# Fitting a minibinder to a bacterial thioesterase

A tryptophan sits on one strand of this bacterial thioesterase, at a site flanked by helices and a loop. Our starting minibinder pairs its own strand with the target's and brings two helices alongside. All structures and binding effects here are computed, with no laboratory measurements behind them.

Target sequence: MELNKTIYETEMQVRPDDIDMFQHVHSAKYIDYVLAARYDQMERCYGNPMQEYIEKGLGWVVNSCTINFKRALKLGDKMLTRTQLESVHNTSVRVNFSIINKATQKTCSDGHFDYTLIDLKSGRAQLIPEWVLERYSLT

Starting binder: SLAARGRTIRIRFPALSREDEEFRRFRRFIPRRLAEGGGNPRVPRAAARLFFDFQSRELSRELDAAE

Computed backbone of the complex, before any changes:
């Protein structure tokens, strides 16, 4: 199996609710941007929307992340949030991300999120099933 | 709001673990909602959104606490 490591992209804009009194984007919003972008890309780019998992009693849970902050986003900035599947192992996947300021083309933040597939009723980690692996493959 | 240059944050999210009571209660609610939905495709879509919103909120809280 060859993983689909294509970099997918979602355009988003900094909203008034995202900033503090100093007009800087709250650090926590960067998590929201990446999660929202990945949610969009799962459906639009992978054909693998979150509701498909929910229907099967499964859910993806973020168990850890690493976030590097390089340049601030400000009110009115547009960003390009890029993600890439890096690896799949047993019950977990690592997804790389970068957040690019659209106007400057400079990286504002990058890092990765580690997700674990769980059974919703039990909360136990589940081996990634073959139908999911097929969605993450080039072929 | 210190998304300033040169910072790296590494976080593990125990609040979304199997043992978190609020998350456990939320997880069990979803399958029941689906069973009551009678195959309506809007029900799984709404449930997926609720799951996303819950998780996003909890991750944001954990990051704020880590700072």
């Amino acid at each position: 199996m060859e993983l689909n490591k294509t970099i997918y992209e979602t355009e988003m804009q900094v909203r008034p609710d995202d900033i503090d009194m100093f007009q800087h984007v709250h650090s926590a919003k960067y998590i929201d941007y990446v999660l929202a972008a990945r949610y969009d890309q799962m459906e639009r780019c992978y054909g693998n929307p979150m509701q498909e998992y929910i229907e099967k009693g499964l859910g993806w849970v973020v168990n850890s992340c690493t976030i590097n902050f390089k340049r601030a986003l400000k009110l009115g900035d547009k960003m390009l949030t890029r993600t890439q599947l890096e690896s799949v192992h047993n019950t977990s996947v690592r997804v790389n991300f970068s957040i690019i300021n659209k106007a400057t083309q400079k990286t504002c933040s990058d890092g990765h999120f580690d997700y674990t597939l769980i059974d919703l009723k039990s909360g136990r980690a589940q081996l990634i099933p073959e139908w999911v692996l097929e969605r993450y493959s080039l072929t | 709001s210190l998304a300033a240059r040169g910072r790296t944050i590494r976080i593990r999210f125990p609040a979304l673990s199997r043992e978190d009571e609020e998350f456990r209660r939320f997880r069990r609610f979803i399958p029941r909602r689906l069973a009551e939905g009678g195959g309506n495709p809007r029900v799984p879509r709404a449930a997926a959104r609720l799951f996303f919103d819950f998780q996003s909120r909890e991750l944001s809280r954990e990051l704020d606490a880590a700072e």

Each step swaps binder residues and is compared with the baseline, the best design so far.

## Step 1

Q: Ala47, in the second helix, grazes target Ile54. What does swapping alanine 47 to serine do?

A: Predicted binding is essentially unchanged, so the baseline stays. Serine makes the same faint contact.

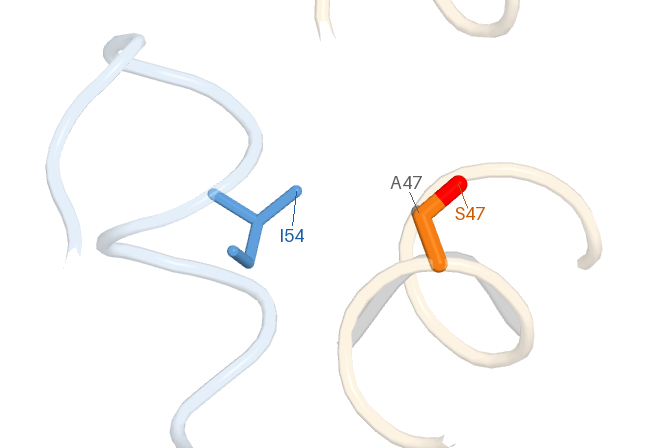
Alanine 47 to serine beside target Ile54, with the old side chain gray, the new one orange and target residues blue. These views use one predicted model apiece and draw its polar contacts as dashes; the discussion ignores those that don't recur across predictions.

## Step 2

Q: Pro31, in the first helix, brushes target Leu120. What about proline 31 to histidine?

A: The modelled interaction gets stronger, and this becomes the baseline. Histidine rests against target Lys121. That contact may help, as may removing a proline from a helix.

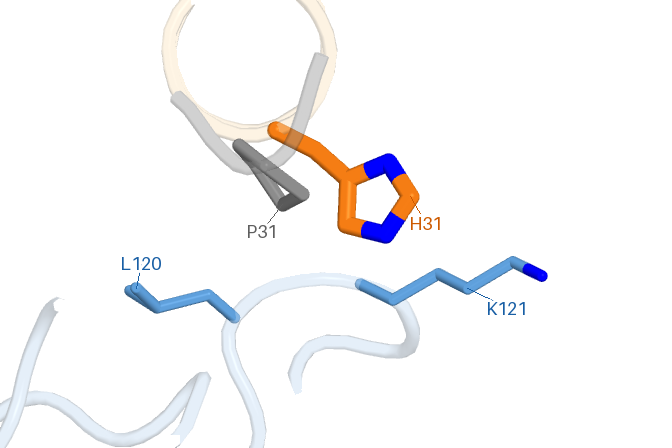
Proline 31 to histidine, with target Leu120 and Lys121.

## Step 3

Q: Arg45, in the second helix, forms a salt bridge with target Glu43 and lies against Gln51. How does arginine 45 to proline fare?

A: Predicted affinity is much lower, and the swap is dropped. The bridge vanishes and neighboring contacts rearrange, suggesting that proline, which lacks a backbone NH, disturbs the helix.

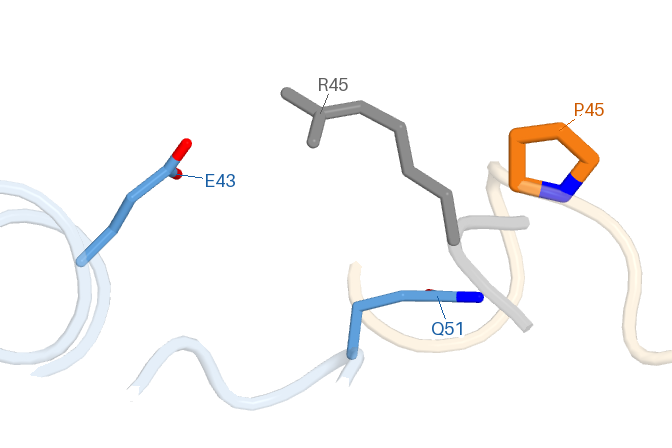
Arginine 45 to proline, with target Glu43 and Gln51.

## Step 4

Q: Arg27, in the first helix, hydrogen-bonds to the target backbone at Leu120 and Ser122 and contacts Gly123. What follows from arginine 27 to glutamate?

A: Predicted affinity decreases sharply, so arginine stays. Glutamate only skims target Leu120, probably because it is shorter and cannot donate hydrogen bonds to backbone carbonyls.

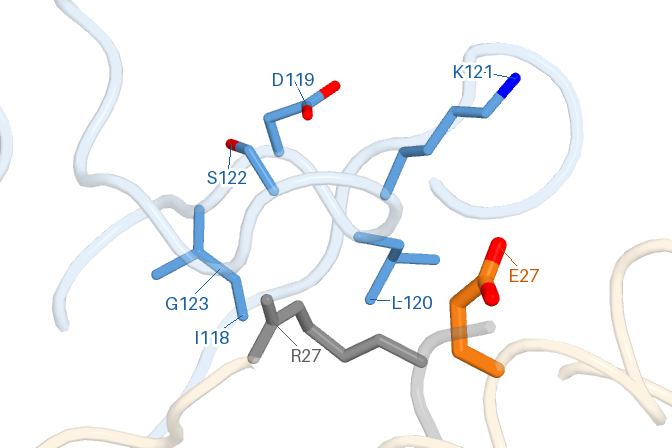
Arginine 27 to glutamate, with the target stretch from Ile118 to Gly123.

## Step 5

Q: Leu16, in a loop, sits against target Val61. What happens with leucine 16 to tyrosine?

A: The modelled interaction gets weaker, and leucine is kept. Tyrosine makes only glancing contact with target Val61 and Val62, so its bulky ring apparently fits less well.

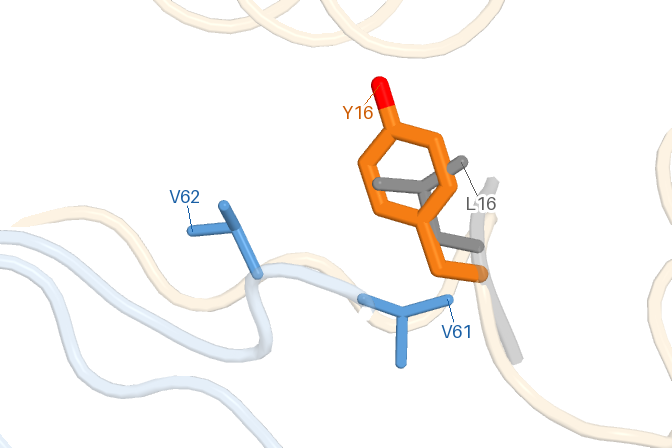
Leucine 16 to tyrosine, with target Val61 and Val62.

## Step 6

Q: Leu59, in the second helix, nestles among target Ile31, Leu35 and Val62. How about leucine 59 to methionine?

A: Predicted binding is improved, giving a new baseline. Methionine keeps those partners and reaches target Phe113. Its flexible, unbranched chain likely extends deeper into this hydrophobic pocket.

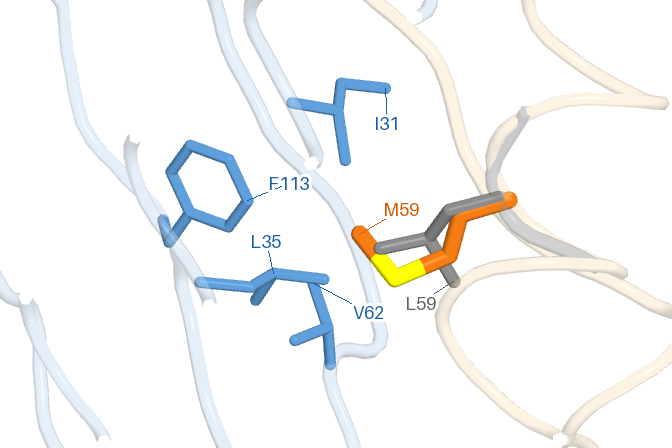
Leucine 59 to methionine, with target Ile31, Leu35, Val62 and Phe113.

## Step 7

Q: Binder Arg18 and Arg27 hydrogen-bond to the target loop around Lys121, Phe23 covers target Val61 and Ile118, and Ile30 grazes target Ile54 and Leu120. What if we combine arginine 18 to methionine, phenylalanine 23 to tyrosine, arginine 27 to glutamate and isoleucine 30 to valine?

A: The set is computed to be highly unfavorable and is discarded. Both arginines' hydrogen bonds disappear, and Tyr23 trades its packing for a hydrogen bond to the target's Leu120 backbone. Glu27 is a likely contributor, given step 4.

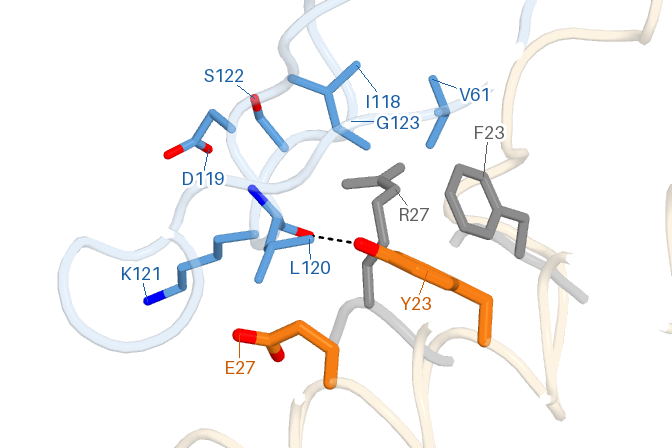
Arginine 27 to glutamate and phenylalanine 23 to tyrosine, with target Val61 and Ile118 through Gly123.

## Step 8

Q: Binder Arg5 and Arg7 meet the target around Phe69, Arg45 brushes target Gln51, and Phe52 lies on target Leu35, Ala36 and Tyr39. What comes of arginine 5 to lysine, arginine 7 to leucine, arginine 45 to alanine and phenylalanine 52 to glutamate?

A: Predicted binding is greatly reduced, and the baseline stands. The model cannot place this binder reliably. Putting charged Glu52 on a hydrophobic patch is a plausible cause, though untested alone.

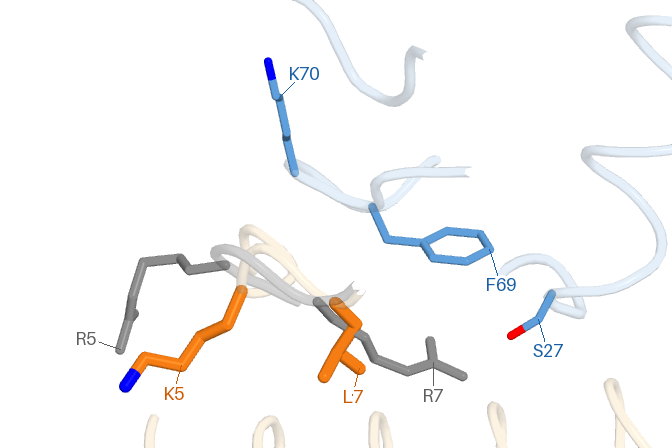
Arginine 7 to leucine and arginine 5 to lysine, with target Ser27, Phe69 and Lys70.

## Step 9

Q: Binder Arg12 skims target Asn63 and Ser64, His31 contacts target Lys121, Ser56 hydrogen-bonds to target Asp32, and Glu67 grazes target Ser27. What about arginine 12 to aspartate, histidine 31 to proline, serine 56 to glutamine and glutamate 67 to glutamine?

A: Predicted affinity decreases, and none is kept. Both glutamines form hydrogen bonds, but binder Leu16, Phe23 and Met59 lose hydrophobic contacts. Restoring proline undoes step 2, which may explain some of the decline.

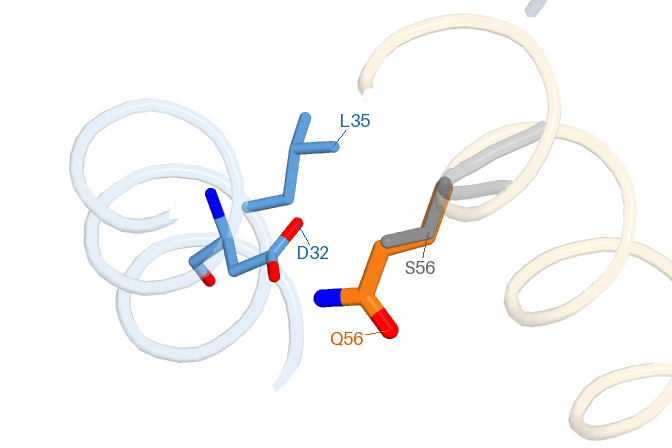
Serine 56 to glutamine, with target Asp32 and Leu35.

## Step 10

Q: Arg5, just before the binder's strand, lightly touches target Phe69 and Lys70. What does arginine 5 to leucine do?

A: Predicted affinity holds about level, so the baseline stays. Leucine settles against target Lys70 and Arg71, but these peripheral contacts seem to add little.

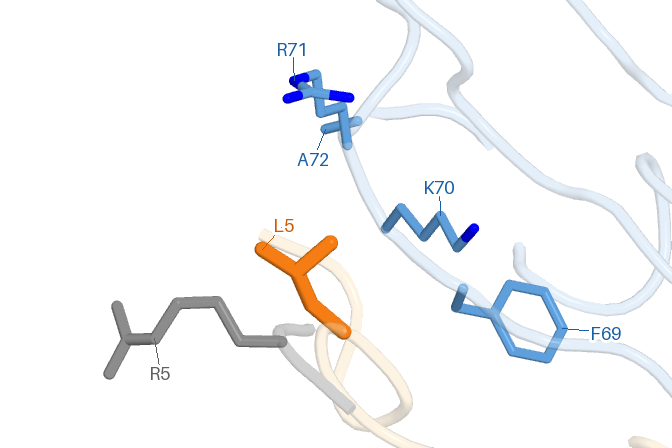
Arginine 5 to leucine, with the old binder overlaid on the new pose beside target Phe69 through Ala72.

## Step 11

Q: Gln55, in the second helix, hydrogen-bonds to the target backbone at Trp60 and Val62. How does glutamine 55 to leucine compare?

A: The modelled interaction is about as strong, and glutamine remains. Leucine leans on target Val61, perhaps offsetting the lost hydrogen bonds.

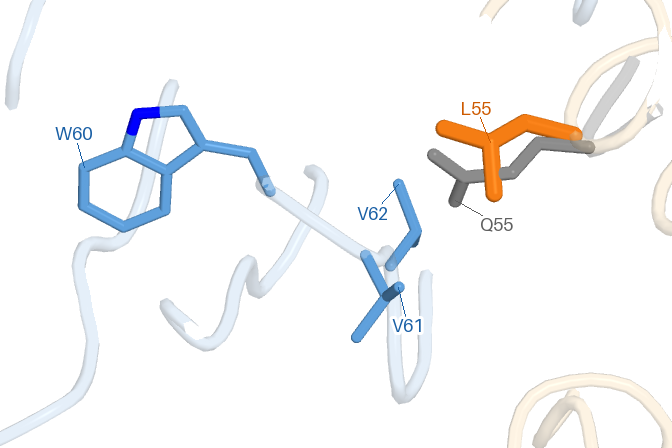
Glutamine 55 to leucine, with target Trp60, Val61 and Val62.

## Step 12

Q: Binder Arg12 skims target Asn63 and Ser64, while binder Leu16 contacts target Val61, Leu34 contacts target Ile54, and Leu63 contacts target Ser27, Ala28 and Ile31. What follows from arginine 12 to glutamine, leucine 16 to alanine, leucine 34 to lysine and leucine 63 to phenylalanine?

A: Predicted affinity is far lower, and the set is dropped. Phe63 reaches target Phe69, but Ala16 loses steady contact and Lys34 brings charge beside target Ile54. Either of those two could be costly.

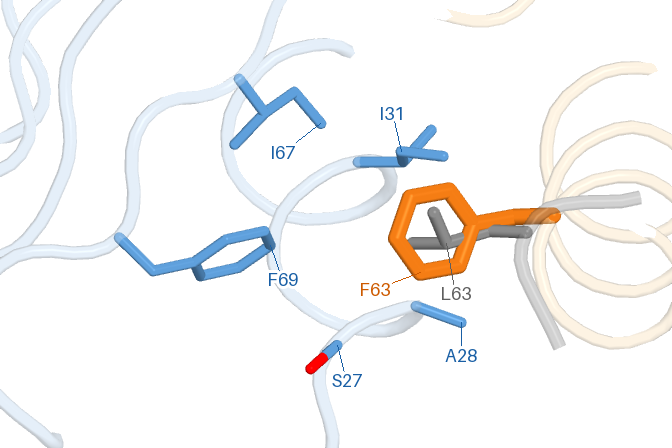
Leucine 63 to phenylalanine, with target Ser27, Ala28, Ile31, Ile67 and Phe69.

## Step 13

Q: Binder Ile11 pairs its backbone with target Cys65, His31 contacts target Lys121, Pro44 meets target Glu55, and Leu63 lies by target Ile31. What about isoleucine 11 to valine, histidine 31 to valine, proline 44 to isoleucine and leucine 63 to phenylalanine?

A: Predicted affinity increases, and all four enter the baseline. Val11 preserves the pairing. On the target, Val31 adds Leu120, Ile44 adds Gln51, and Phe63 adds Ile67 and Phe69. Broader packing probably helps, but no single swap can take credit: Phe63 also appears in step 12.

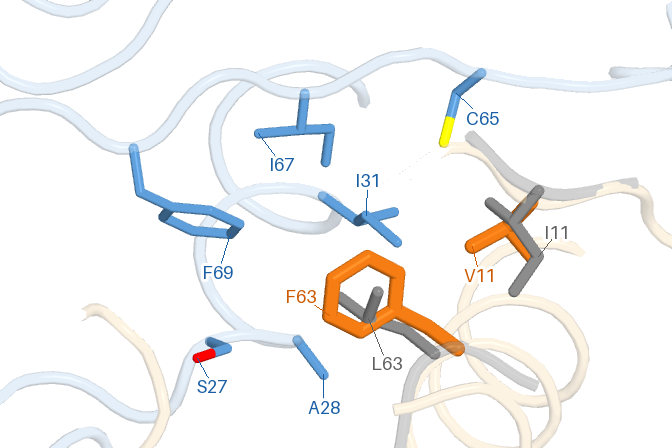
Leucine 63 to phenylalanine and isoleucine 11 to valine, with target Ile31, Cys65, Ile67 and Phe69 among their neighbors.

## Step 14

Q: Ile9 pairs its backbone with target Ile67 and rests on Phe69. What happens with isoleucine 9 to tyrosine?

A: Predicted binding is practically unchanged, so isoleucine stays. Tyrosine keeps both interactions, as expected of another hydrophobic residue suited to strands.

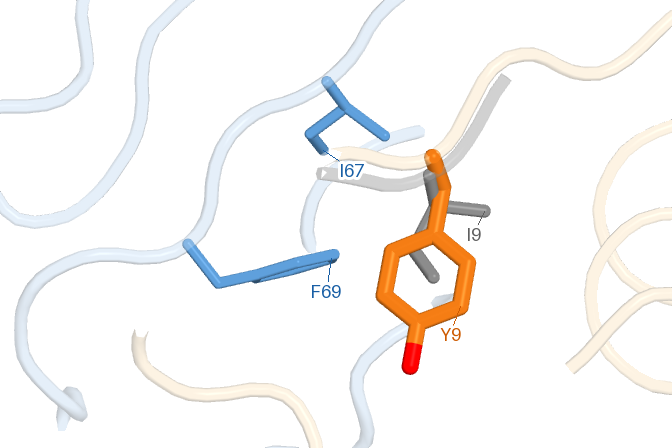
Isoleucine 9 to tyrosine, with target Ile67 and Phe69.

## Step 15

Q: Ser60, in the second helix, hydrogen-bonds to target Asp32. How about serine 60 to arginine?

A: The swap is computed to be roughly neutral and is not adopted. Arginine forms a salt bridge with target Asp32 and touches Ala28, apparently an even trade for serine's hydrogen bond.

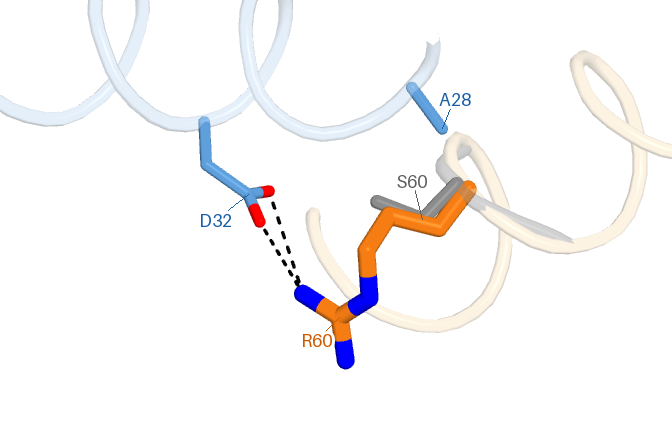
Serine 60 to arginine, with target Ala28 and Asp32.

## Step 16

Q: Phe23, in the first helix, covers target Val61 and Ile118. What does phenylalanine 23 to glutamate do?

A: The modelled interaction gets much weaker, and phenylalanine stays. Glutamate finds no lasting contact, likely because its charge favors water over this greasy patch.

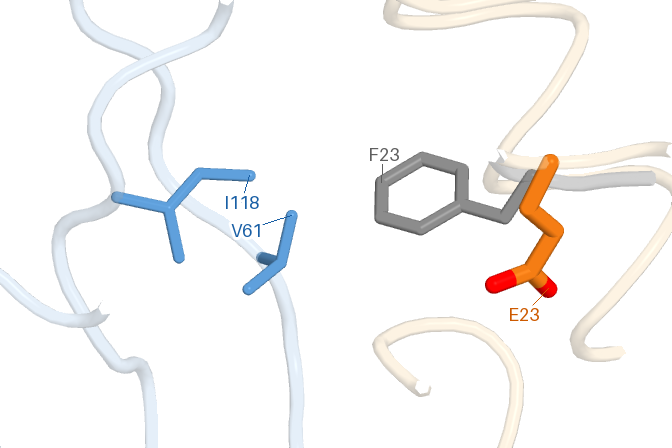
Phenylalanine 23 to glutamate, with target Val61 and Ile118.

## What this target wants

The best design comes from step 13, with far higher predicted affinity than the start. It carries Val11, Val31, Ile44, Met59 and Phe63.

Final binder: SLAARGRTIRVRFPALSREDEEFRRFRRFIVRRLAEGGGNPRVIRAAARLFFDFQSREMSREFDAAE

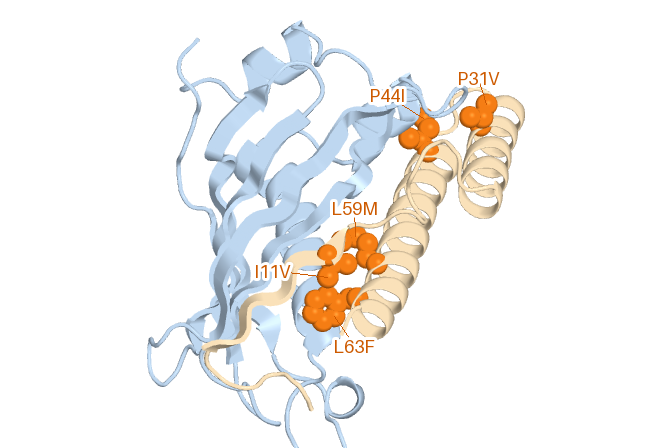
The final complex, with the target pale blue, the binder pale orange and side chains that differ from the start as orange spheres.

The predictions favor a binder strand paired with the target from Asn63 to Phe69, supported by hydrophobic packing. Binder Leu16 and Phe23 suit target Val61, and Met59 reaches target Phe113. Binder Phe51 by target Trp60, Phe52 on target Leu35 and Tyr39, and Phe63 by target Phe69 also carry the modelled interface, though none is tested alone.

Among polar contacts, the predictions favor binder Arg27 donating hydrogen bonds to the target's Leu120 loop, while either serine or arginine at binder position 60 suits target Asp32. They argue against glutamate at binder positions 23 and 27, tyrosine at 16, and proline at helical positions 31 and 45.